# Recognition of a Streptomyces SseB domain protein by a nanobody

The target was the SseB protein N-terminal domain-containing protein from Streptomyces.

Target sequence: MGFDEEWGRLRVDASRRHASSAPSDEAAGPPAADAPTAAREAALNRLADFRSRLLLVPLDGREGLWTVELGGLDWICAFSDEEALARFAVARGEGDREWTYRRVVGARLLDDVIPALTFPCGVAMNAAGPEGMVLPPLRGIVPDAAALDGAAA

Starting nanobody, numbered sequentially along the chain: DVQLVESGGGLVQPGGSLRLSCAASGRTSSNDTMGWFRQAPGKEREFVVAITHRGRTIDAVSLEGRFTISRDNAKNTVYLQINSLRPEDTAVYYCASIRKGWYDEAGDEDSYDYWGQGTLVTVSS

Predicted complex (target, then binder):
Amino acid sequence: MGFDEEWGRLRVDASRRHASSAPSDEAAGPPAADAPTAAREAALNRLADFRSRLLLVPLDGREGLWTVELGGLDWICAFSDEEALARFAVARGEGDREWTYRRVVGARLLDDVIPALTFPCGVAMNAAGPEGMVLPPLRGIVPDAAALDGAAA
Amino acid sequence: DVQLVESGGGLVQPGGSLRLSCAASGRTSSNDTMGWFRQAPGKEREFVVAITHRGRTIDAVSLEGRFTISRDNAKNTVYLQINSLRPEDTAVYYCASIRKGWYDEAGDEDSYDYWGQGTLVTVSS
């Protein structure tokens, strides 16, 4: 059974169980005036760009999801290409490790993969490289059911 | 490594109630999913219930809601409340944990990384 087939089937089912699509943009936004700031607009554009990109997502030795813990939270490390992954591996002192990975669209990571995990998880794109970015598991970034600040019933 | 120690088993009469405890120590994480399994004599081990980081529970459908799991993160302890005990609930009850798991793996014993040694529950008149 291939990784793509398992990921697609299982993660799509978990995403449907959340049944939430309402975005929430409460992160450091401006006051209740309706005009967006340049900083907020840039953040939304970066998120939209991430969601459209095809990314390399490393696997652990059991063909499962490789994650790192930082700041009390787990992170999926996603990479725009093999050079970005290699740079990260060297920075960690793991350049000689055999890195396997799958290609996953950013929107699927946020909407399907992360909600299927039993623990809160963010995404770090191109860590240890230029133009790195982090996407914490918050409302407006991941579905509410997977967000640290999601509504509790 | 994580160490799991169950307690609270014993002999009870049908219709009674029992609360099992599972104390976790070592390299524990609040992100761990904790589960309860049981094995009756001569049968395969079966899933009972699990609880995730956010407190969501996953129950074995066949057990009719008589089993309730809760967790106390301050004590690194998980509890299994068993109500309306029946003779068929006689089993060794095991606590287990998954690090960095998936919701659809919570009922699969092969996905659990750490196991306790079990506590015996006997239901007899």
């Amino acid at each position: 059974m291939g990784f793509d087939e398992e990921w697609g089937r299982l993660r799509v089912d978990a995403s449907r169980r959340h049944a939430s699509s309402a975005p929430s943009d409460e992160a450091a936004g401006p006051p209740a005036a309706d005009a967006p700031t340049a900083a907020r607009e840039a953040a939304l554009n970066r998120l939209a760009d991430f969601r459209s990109r095809l990314l390399l997502v490393p696997l652990d030795g059991r063909e499962g999801l490789w994650t790192v813990e930082l700041g009390g939270l787990d992170w999926i490390c996603a990479f725009s290409d093999e050079e970005a992954l290699a740079r990260f591996a060297v920075a960690r002192g793991e350049g000689d490790r055999e890195w396997t990975y799958r290609r996953v669209v950013g929107a699927r990571l946020l909407d399907d993969v992360i909600p299927a995990l039993t623990f809160p998880c963010g995404v770090a794109m191109n860590a240890a490289g230029p133009e790195g970015m982090v996407l914490p598991p918050l409302r407006g970034i991941v579905p509410d059911a997977a967000a640290l600040d999601g509504a509790a019933a | 490594d994580v160490q799991l120690v169950e307690s609270g088993g014993g002999l009870v009469q049908p219709g009674g109630s029992l609360r099992l405890s599972c104390a976790a120590s070592g390299r524990t994480s609040s992100n761990d999913t904790m589960g309860w399994f049981r094995q009756a004599p001569g049968k395969e081990r079966e899933f009972v219930v699990a609880i995730t980081h956010r407190g969501r529970t996953i129950d074995a459908v066949s057990l009719e809601g008589r089993f309730t799991i809760s967790r106390d993160n301050a004590k690194n302890t998980v509890y299994l409340q068993i109500n309306s005990l029946r003779p068929e609930d006689t089993a060794v009850y095991y606590c287990a944990s998954i690090r960095k798991g998936w919701y659809d793996e919570a009922g699969d014993e092969d996905s659990y990384d750490y196991w306790g040694q079990g506590t015996l529950v006997t239901v007899s008149s």

All structures and effects described here were predicted, and none was measured.

## 1. Y103L

Predicted binding was far stronger with Y103L, in CDR3, and this candidate became the current lead. The starting nanobody had no reliable placement on the target. Leu103 now lay against target Ala116, Leu117 and Thr118 and formed a main-chain hydrogen bond with Ala116. Leucine probably fitted this largely nonpolar patch better than the bulkier tyrosine.

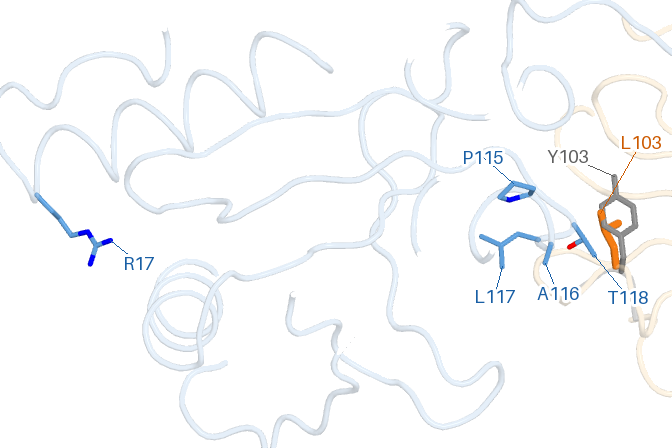
Y103L near target Ala116, Leu117 and Thr118, with the old side chain gray, the new one orange and target residues blue. The close-ups each come from a single predicted structure, whose polar contacts are dashed; the text goes by what most predictions agree on, which may be fewer bonds.

## 2. D32E, R54Y and R56F

Combining D32E in CDR1 with R54Y and R56F in CDR2 made the modelled interaction much weaker, and the lead was retained. Binder Arg54 had hydrogen-bonded to the backbone of target Ala145 and Gly150, whereas Asp32 and Arg56 had only grazed the surface. The nanobody shifted, and none of the new residues kept a lasting contact. Losing the Arg54 bonds was a plausible cause, though not an isolated one.

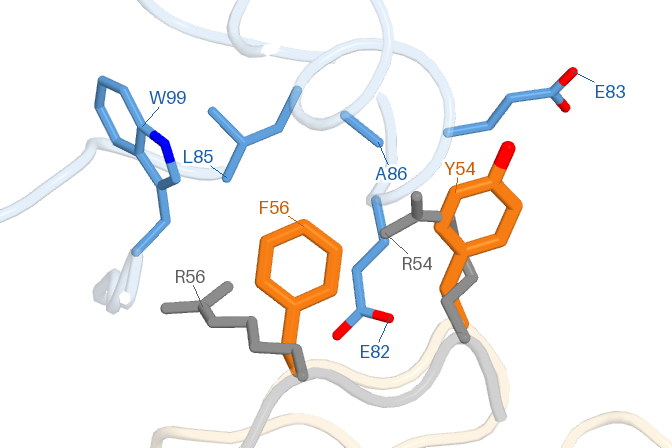
R54Y and R56F near target Glu82, Glu83 and Trp99, with the old binder overlaid on the new pose.

## 3. T52I and I98L

The pair T52I (CDR2) and I98L (CDR3) was computed to be favorable and was carried forward. Ile52 reached target Thr118, which the original threonine had not engaged, while Leu98 gave up the contact that isoleucine had made there. Binder His53 also settled against Thr118, but Thr33 and Asn31 lost hydrogen bonds to the target backbone. This mixed exchange did not clearly explain the gain.

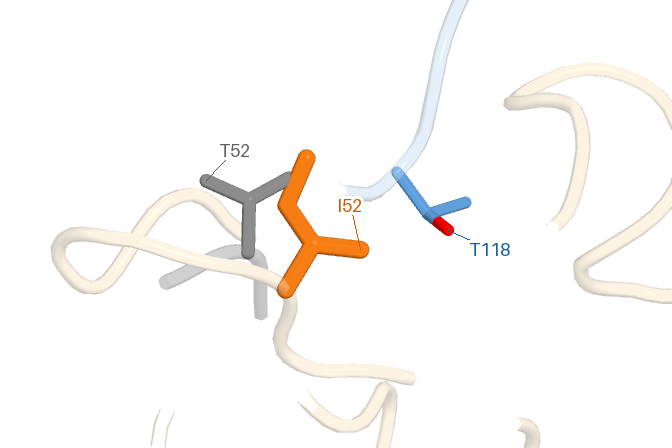
T52I beside target Thr118.

## 4. R54I and K100Q

The candidate carrying R54I and K100Q was predicted to bind far more weakly and was set aside. Arg54 had bonded to the backbone of target Asp144, Ala145, Ala147 and Gly150, whereas isoleucine, lacking side-chain donors, merely brushed Ala145. In CDR3, Gln100 stayed against target Phe119 but replaced lysine's salt bridge to target Asp74 with a hydrogen bond. The pose shifted, and either loss could have contributed.

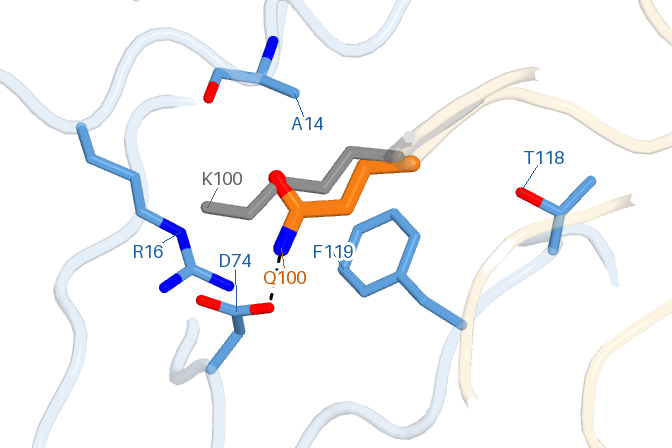
K100Q near target Asp74 and Phe119, with the old binder overlaid on the new pose.

## 5. T33Y, K100Y and L103D

Together, T33Y, K100Y and L103D were predicted to be very harmful and were not kept. No dependable pose emerged, so only the former contacts offered clues. Binder Thr33 had been marginal, but tyrosine at 100 removed the charge that paired with target Asp74, and aspartate at 103 put a charge where leucine had supplied nonpolar packing.

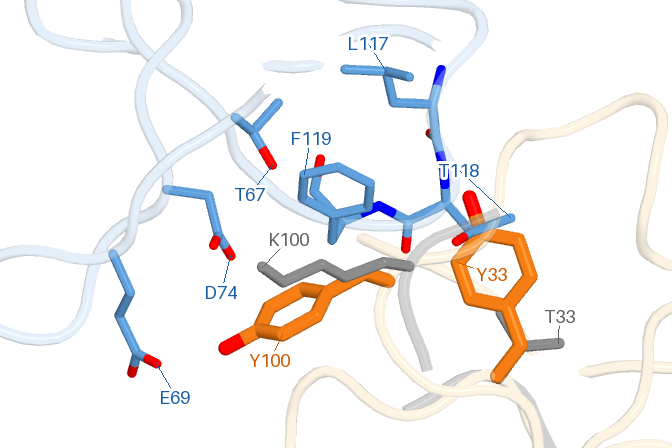
K100Y and T33Y near target Asp74, Thr118 and Phe119, with the variant overlaid on the earlier pose.

## 6. N31R, H53Q and L103V

With N31R, H53Q and L103V, predicted binding was weaker, and the lead stood. Arg31 added salt bridges to target Glu69 and Asp74, and Gln53 added hydrogen bonds to the backbone of target Leu117 and Thr118. The shorter Val103 kept its main-chain bond but no longer reached Leu117. The new polar contacts, which carry a cost in displaced water, may not have repaid the lost packing.

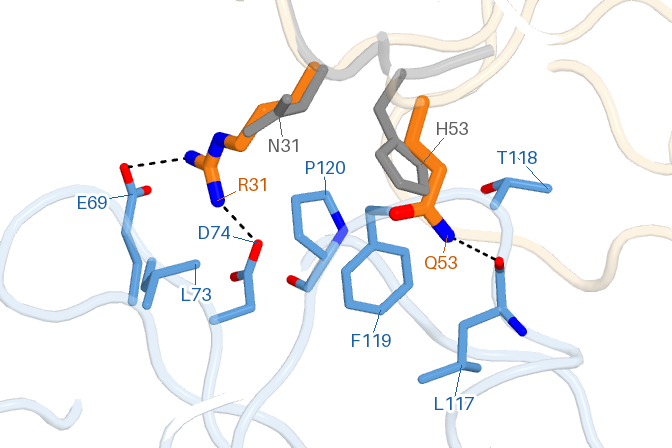
H53Q and N31R near target Glu69, Asp74 and Thr118, with the old binder overlaid on the new pose.

## 7. K100L

On its own, K100L made the modelled interaction far weaker and was dropped. Leucine preserved the contact with target Phe119 but could not form lysine's salt bridge to target Asp74. A new bond from binder Arg56 to the backbone of target Ala145 did not compensate. Lysine therefore appeared to matter for its charged tip, beyond the packing of its hydrocarbon stem.

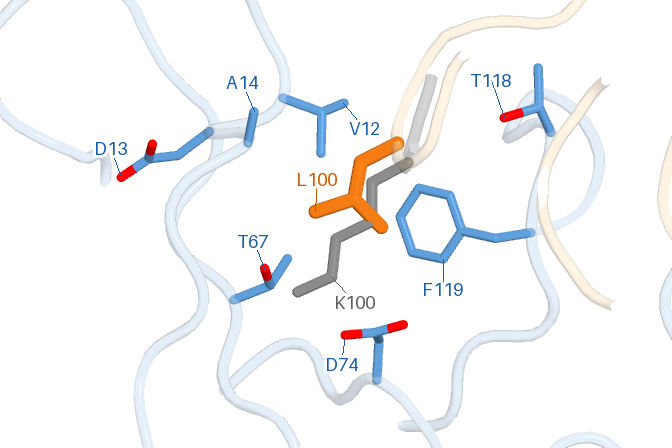
K100L near target Asp74 and Phe119, with the old binder overlaid on the new pose.

## 8. T33P and L103S

The substitutions T33P and L103S were computed to be strongly unfavorable and were discarded. Ser103 kept the main-chain bond to target Ala116 and added a side-chain bond, but leucine's packing disappeared. Pro33 pressed more closely on target Thr118, while binder Asn31 left target Pro120 and binder Arg54 lost its bond to Ala145. Lost nonpolar contact and proline's backbone constraints were both possible causes.

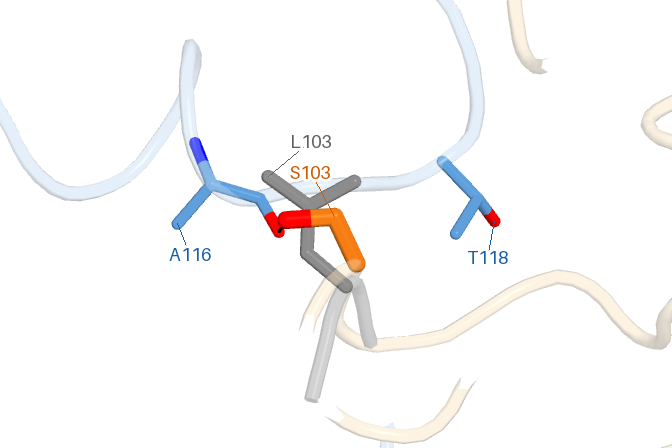
L103S near target Ala116 and Thr118, with the old binder overlaid on the new pose.

## 9. N31T, H53W and A106I

The candidate carrying N31T, H53W and A106I was predicted to bind more tightly and became the current lead. His53 had covered target Thr118 to Pro120; the larger tryptophan spanned Phe119, Pro120 and Ala146 to Leu148. In CDR3, Ile106 reached target Thr118, which alanine had not, as binder Ile52 withdrew. Thr31 maintained the Pro120 contact. Broader nonpolar coverage probably helped, although no single substitution could be credited.

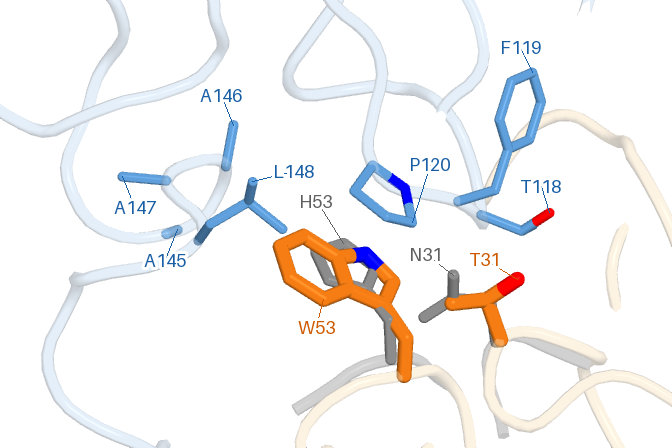
H53W and N31T near target Phe119, Pro120 and Ala146 to Leu148.

## 10. L98H and I106D

Predicted binding became much weaker with L98H and I106D, so neither was adopted. His98 made fuller contact with target Thr118 than leucine had, but Asp106 scarcely reached that residue, and binder Arg54 lost its bond to target Gly150. A carboxylate was probably a poor replacement for isoleucine's packing surface, though the histidine may also have contributed.

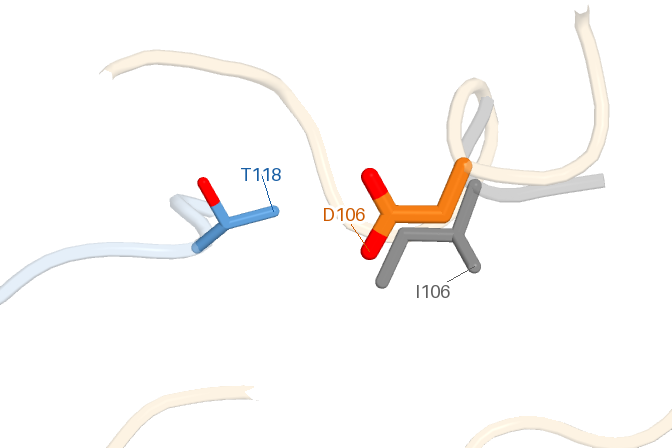
I106D beside target Thr118.

## 11. T31L and R99K

The pair T31L and R99K was predicted to be harmless but offered no advantage, leaving the lead unchanged. Leu31 rested on target Pro120 as threonine had, and binder position 99 remained peripheral. Binder Trp102 gained contact with target Val12, while Trp53 lost target Ala147. Both substituted positions seemed to allow some variation.

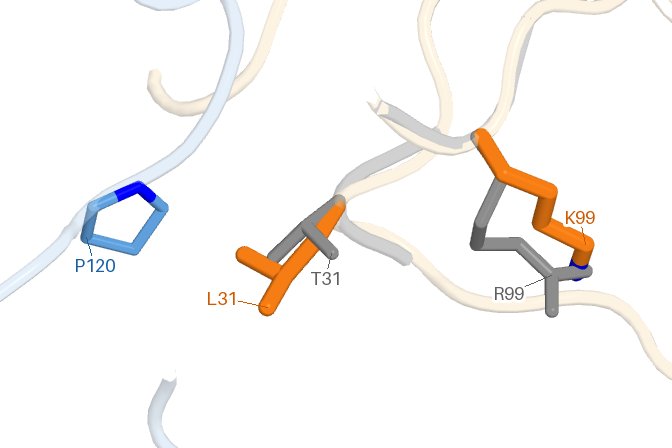
T31L and R99K with target Pro120, the old binder overlaid on the new pose.

## 12. W53M and R56L

The modelled interaction got far weaker with W53M and R56L, and both were rejected. In the lead, Trp53 had bridged the target segments around Pro120 and Ala147, and Arg56 had rested on target Ala153. The candidate could not be placed reliably. Flexible methionine may have been unable to replace a broad, rigid ring, but its effect was inseparable from that of R56L.

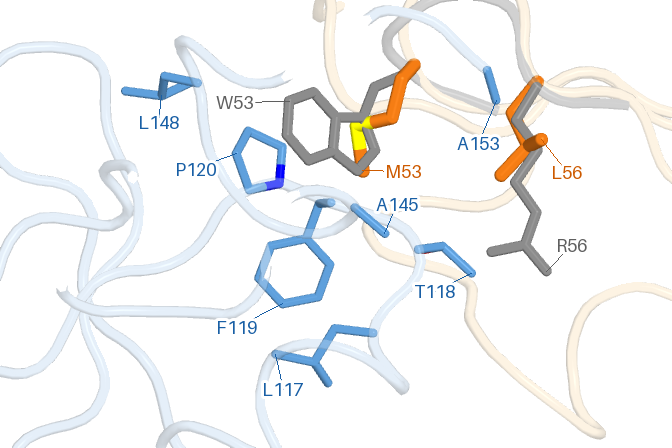
W53M and R56L near target Phe119, Pro120 and Ala153, with the variant overlaid on the earlier pose.

## 13. R54Y and L103M

Introducing R54Y with L103M was computed to be unfavorable, and the lead was kept. Met103 reproduced leucine's contacts. Tyr54, however, only leaned on target Ala145, abandoning arginine's hydrogen bonds to the backbone of Asp144, Ala145, Ala147, Gly150 and Ala151. This pointed to position 54, since a guanidinium group can serve several carbonyl oxygens in a way that a phenol cannot.

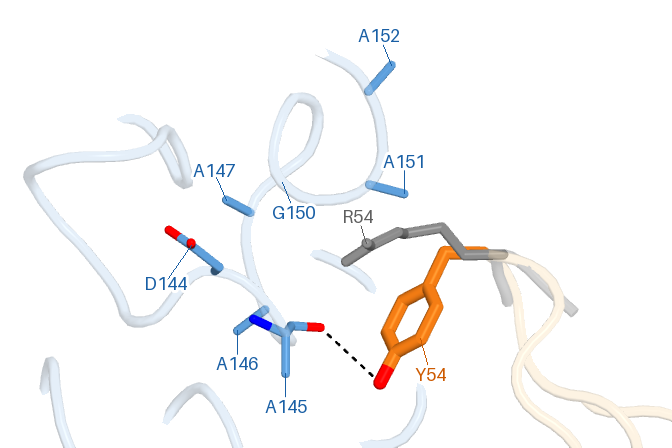
R54Y near target Asp144 to Ala147, Gly150 and Ala151.

## 14. W53Y

Predicted binding was essentially unchanged by W53Y, and tryptophan stayed in the lead. Tyr53 held target Phe119 and Pro120, exchanging Ala146 to Leu148 for Thr118. Binder Arg54 picked up target Leu148, while binder Ile106 lost Thr118. Either ring apparently served here, with the surrounding contacts adjusting.

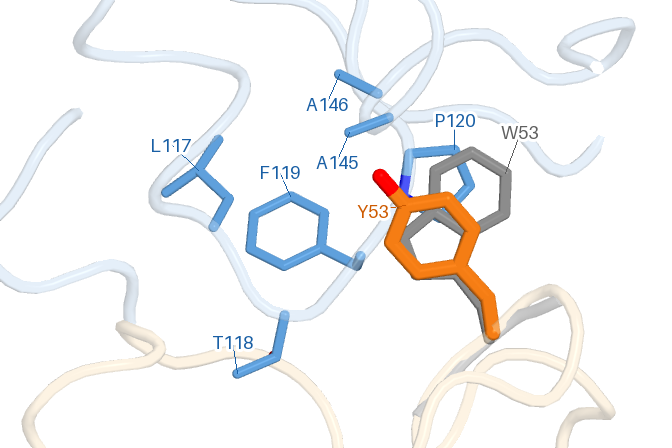
W53Y near target Thr118, Phe119 and Pro120, with the old binder overlaid on the new pose.

## 15. R99K, K100I and G101I

The adjacent substitutions R99K, K100I and G101I were predicted to be severely harmful and went no further. No trustworthy pose remained. In the lead, Lys100 had bonded to target Thr67 and Asp74, and the backbone of Gly101 to target Thr118. Because R99K had been tolerated in candidate 11, the lost charge at 100 or crowding at 101 seemed the likelier explanation.

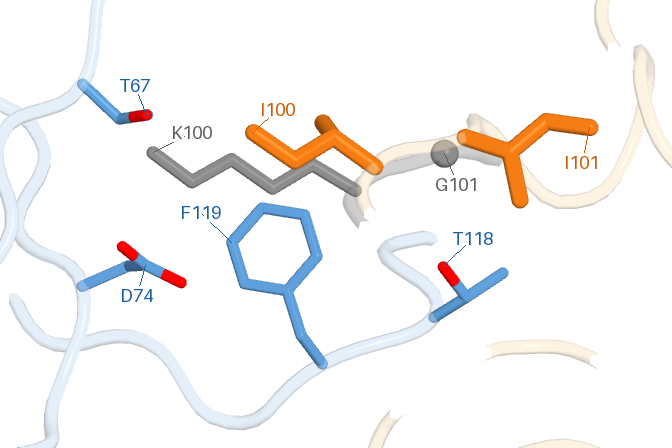
K100I and G101I with target Thr67, Asp74, Thr118 and Phe119.

## 16. R54G, R99K and W102F

A candidate combining R54G, R99K and W102F was predicted to bind more weakly and did not replace the lead. Gly54 lost all of arginine's steady contacts, and Lys99 remained marginal. Binder Trp102 had covered target Leu65, Val113, Ala116 and Leu117, whereas the smaller phenylalanine reached only Ala116 and Leu117. Both the missing hydrogen bonds and the reduced hydrophobic cover could have mattered.

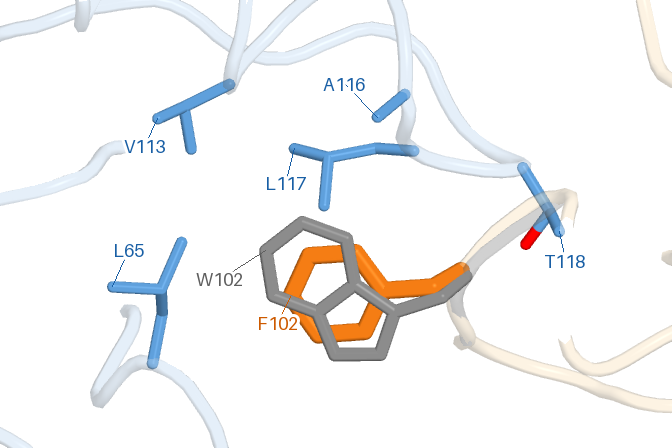
W102F near target Leu65, Val113, Ala116 and Leu117.

## 17. L98D and G101A

Pairing L98D with G101A was computed to be highly unfavorable, and neither was retained. Asp98 lost leucine's slight contact with target Thr118. Ala101 preserved the backbone bonds to that residue, yet binder Leu103 lost target Leu117 and binder Ile106 lost Thr118. The added methyl group or the new charge may have disturbed the shape of CDR3.

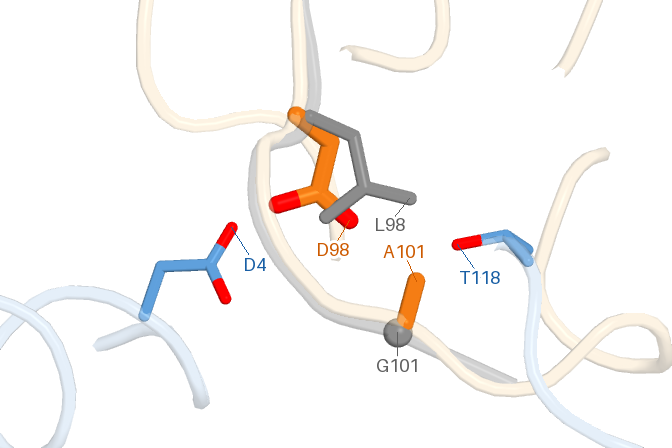
G101A and L98D with target Asp4 and Thr118, the old binder overlaid on the new pose.

## 18. K100I

With K100I alone, the modelled interaction got weaker, and lysine was kept. Isoleucine lay against target Val12, Ala14 and Phe119 but forfeited the bonds to Thr67 and Asp74, and binder Ile106 lost target Thr118. As with leucine at this position, nonpolar contact apparently could not replace the charge pair.

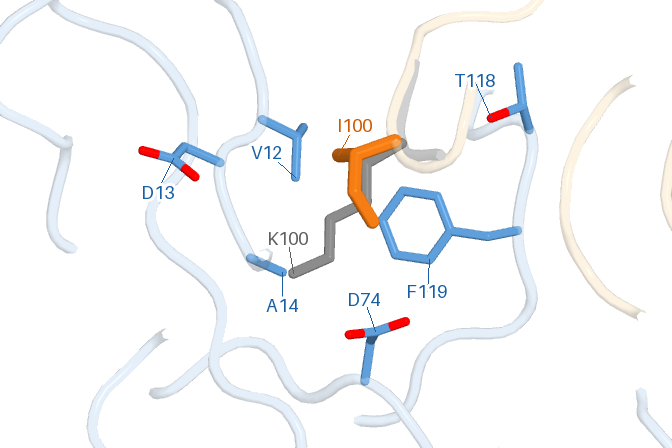
K100I near target Val12, Ala14, Asp74 and Phe119, with the old binder overlaid on the new pose.

## The resulting design and the target's preferences

Candidate 9 was the best overall, carrying N31T, T52I, H53W, I98L, Y103L and A106I. Its interface was modelled with confidence, and its predicted binding was far stronger than that of the starting nanobody.

Final sequence: DVQLVESGGGLVQPGGSLRLSCAASGRTSSTDTMGWFRQAPGKEREFVVAIIWRGRTIDAVSLEGRFTISRDNAKNTVYLQINSLRPEDTAVYYCASLRKGWLDEIGDEDSYDYWGQGTLVTVSS

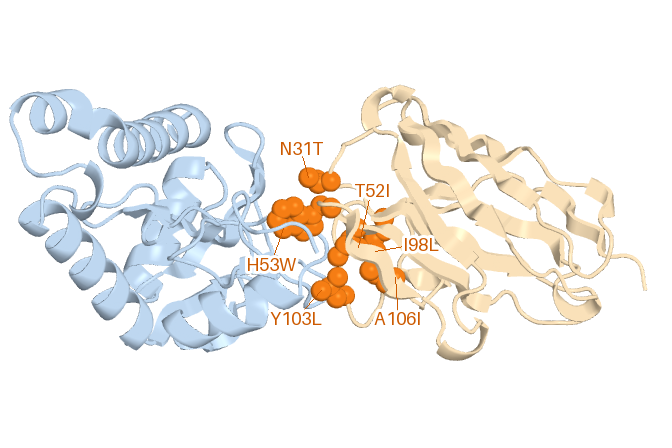
The whole final complex, with the target pale blue, the binder pale orange and side chains that differ from the start as orange spheres.

The predictions favored a CDR3 whose backbone bonded to target Ala116 and Thr118. Within that loop they favored lysine at 100 to pair with target Asp74, glycine at 101, tryptophan at 102 over target Leu65 and Val113, leucine at 103 against Ala116 to Thr118, and a nonpolar residue such as isoleucine at 106.

In CDR2 they favored tryptophan or tyrosine at 53 against target Phe119 and Pro120, and arginine at 54 to engage the target backbone between Asp144 and Ala151. Binder positions 31 and 99 were more permissive. Only positions 53, 100 and 103 were tested by single substitutions, so the other preferences were less certain.

The changes to avoid, by these predictions, were removing the charge at 100, replacing arginine at 54, placing short or polar residues at 103, enlarging glycine at 101, and introducing aspartate at 98 or 106.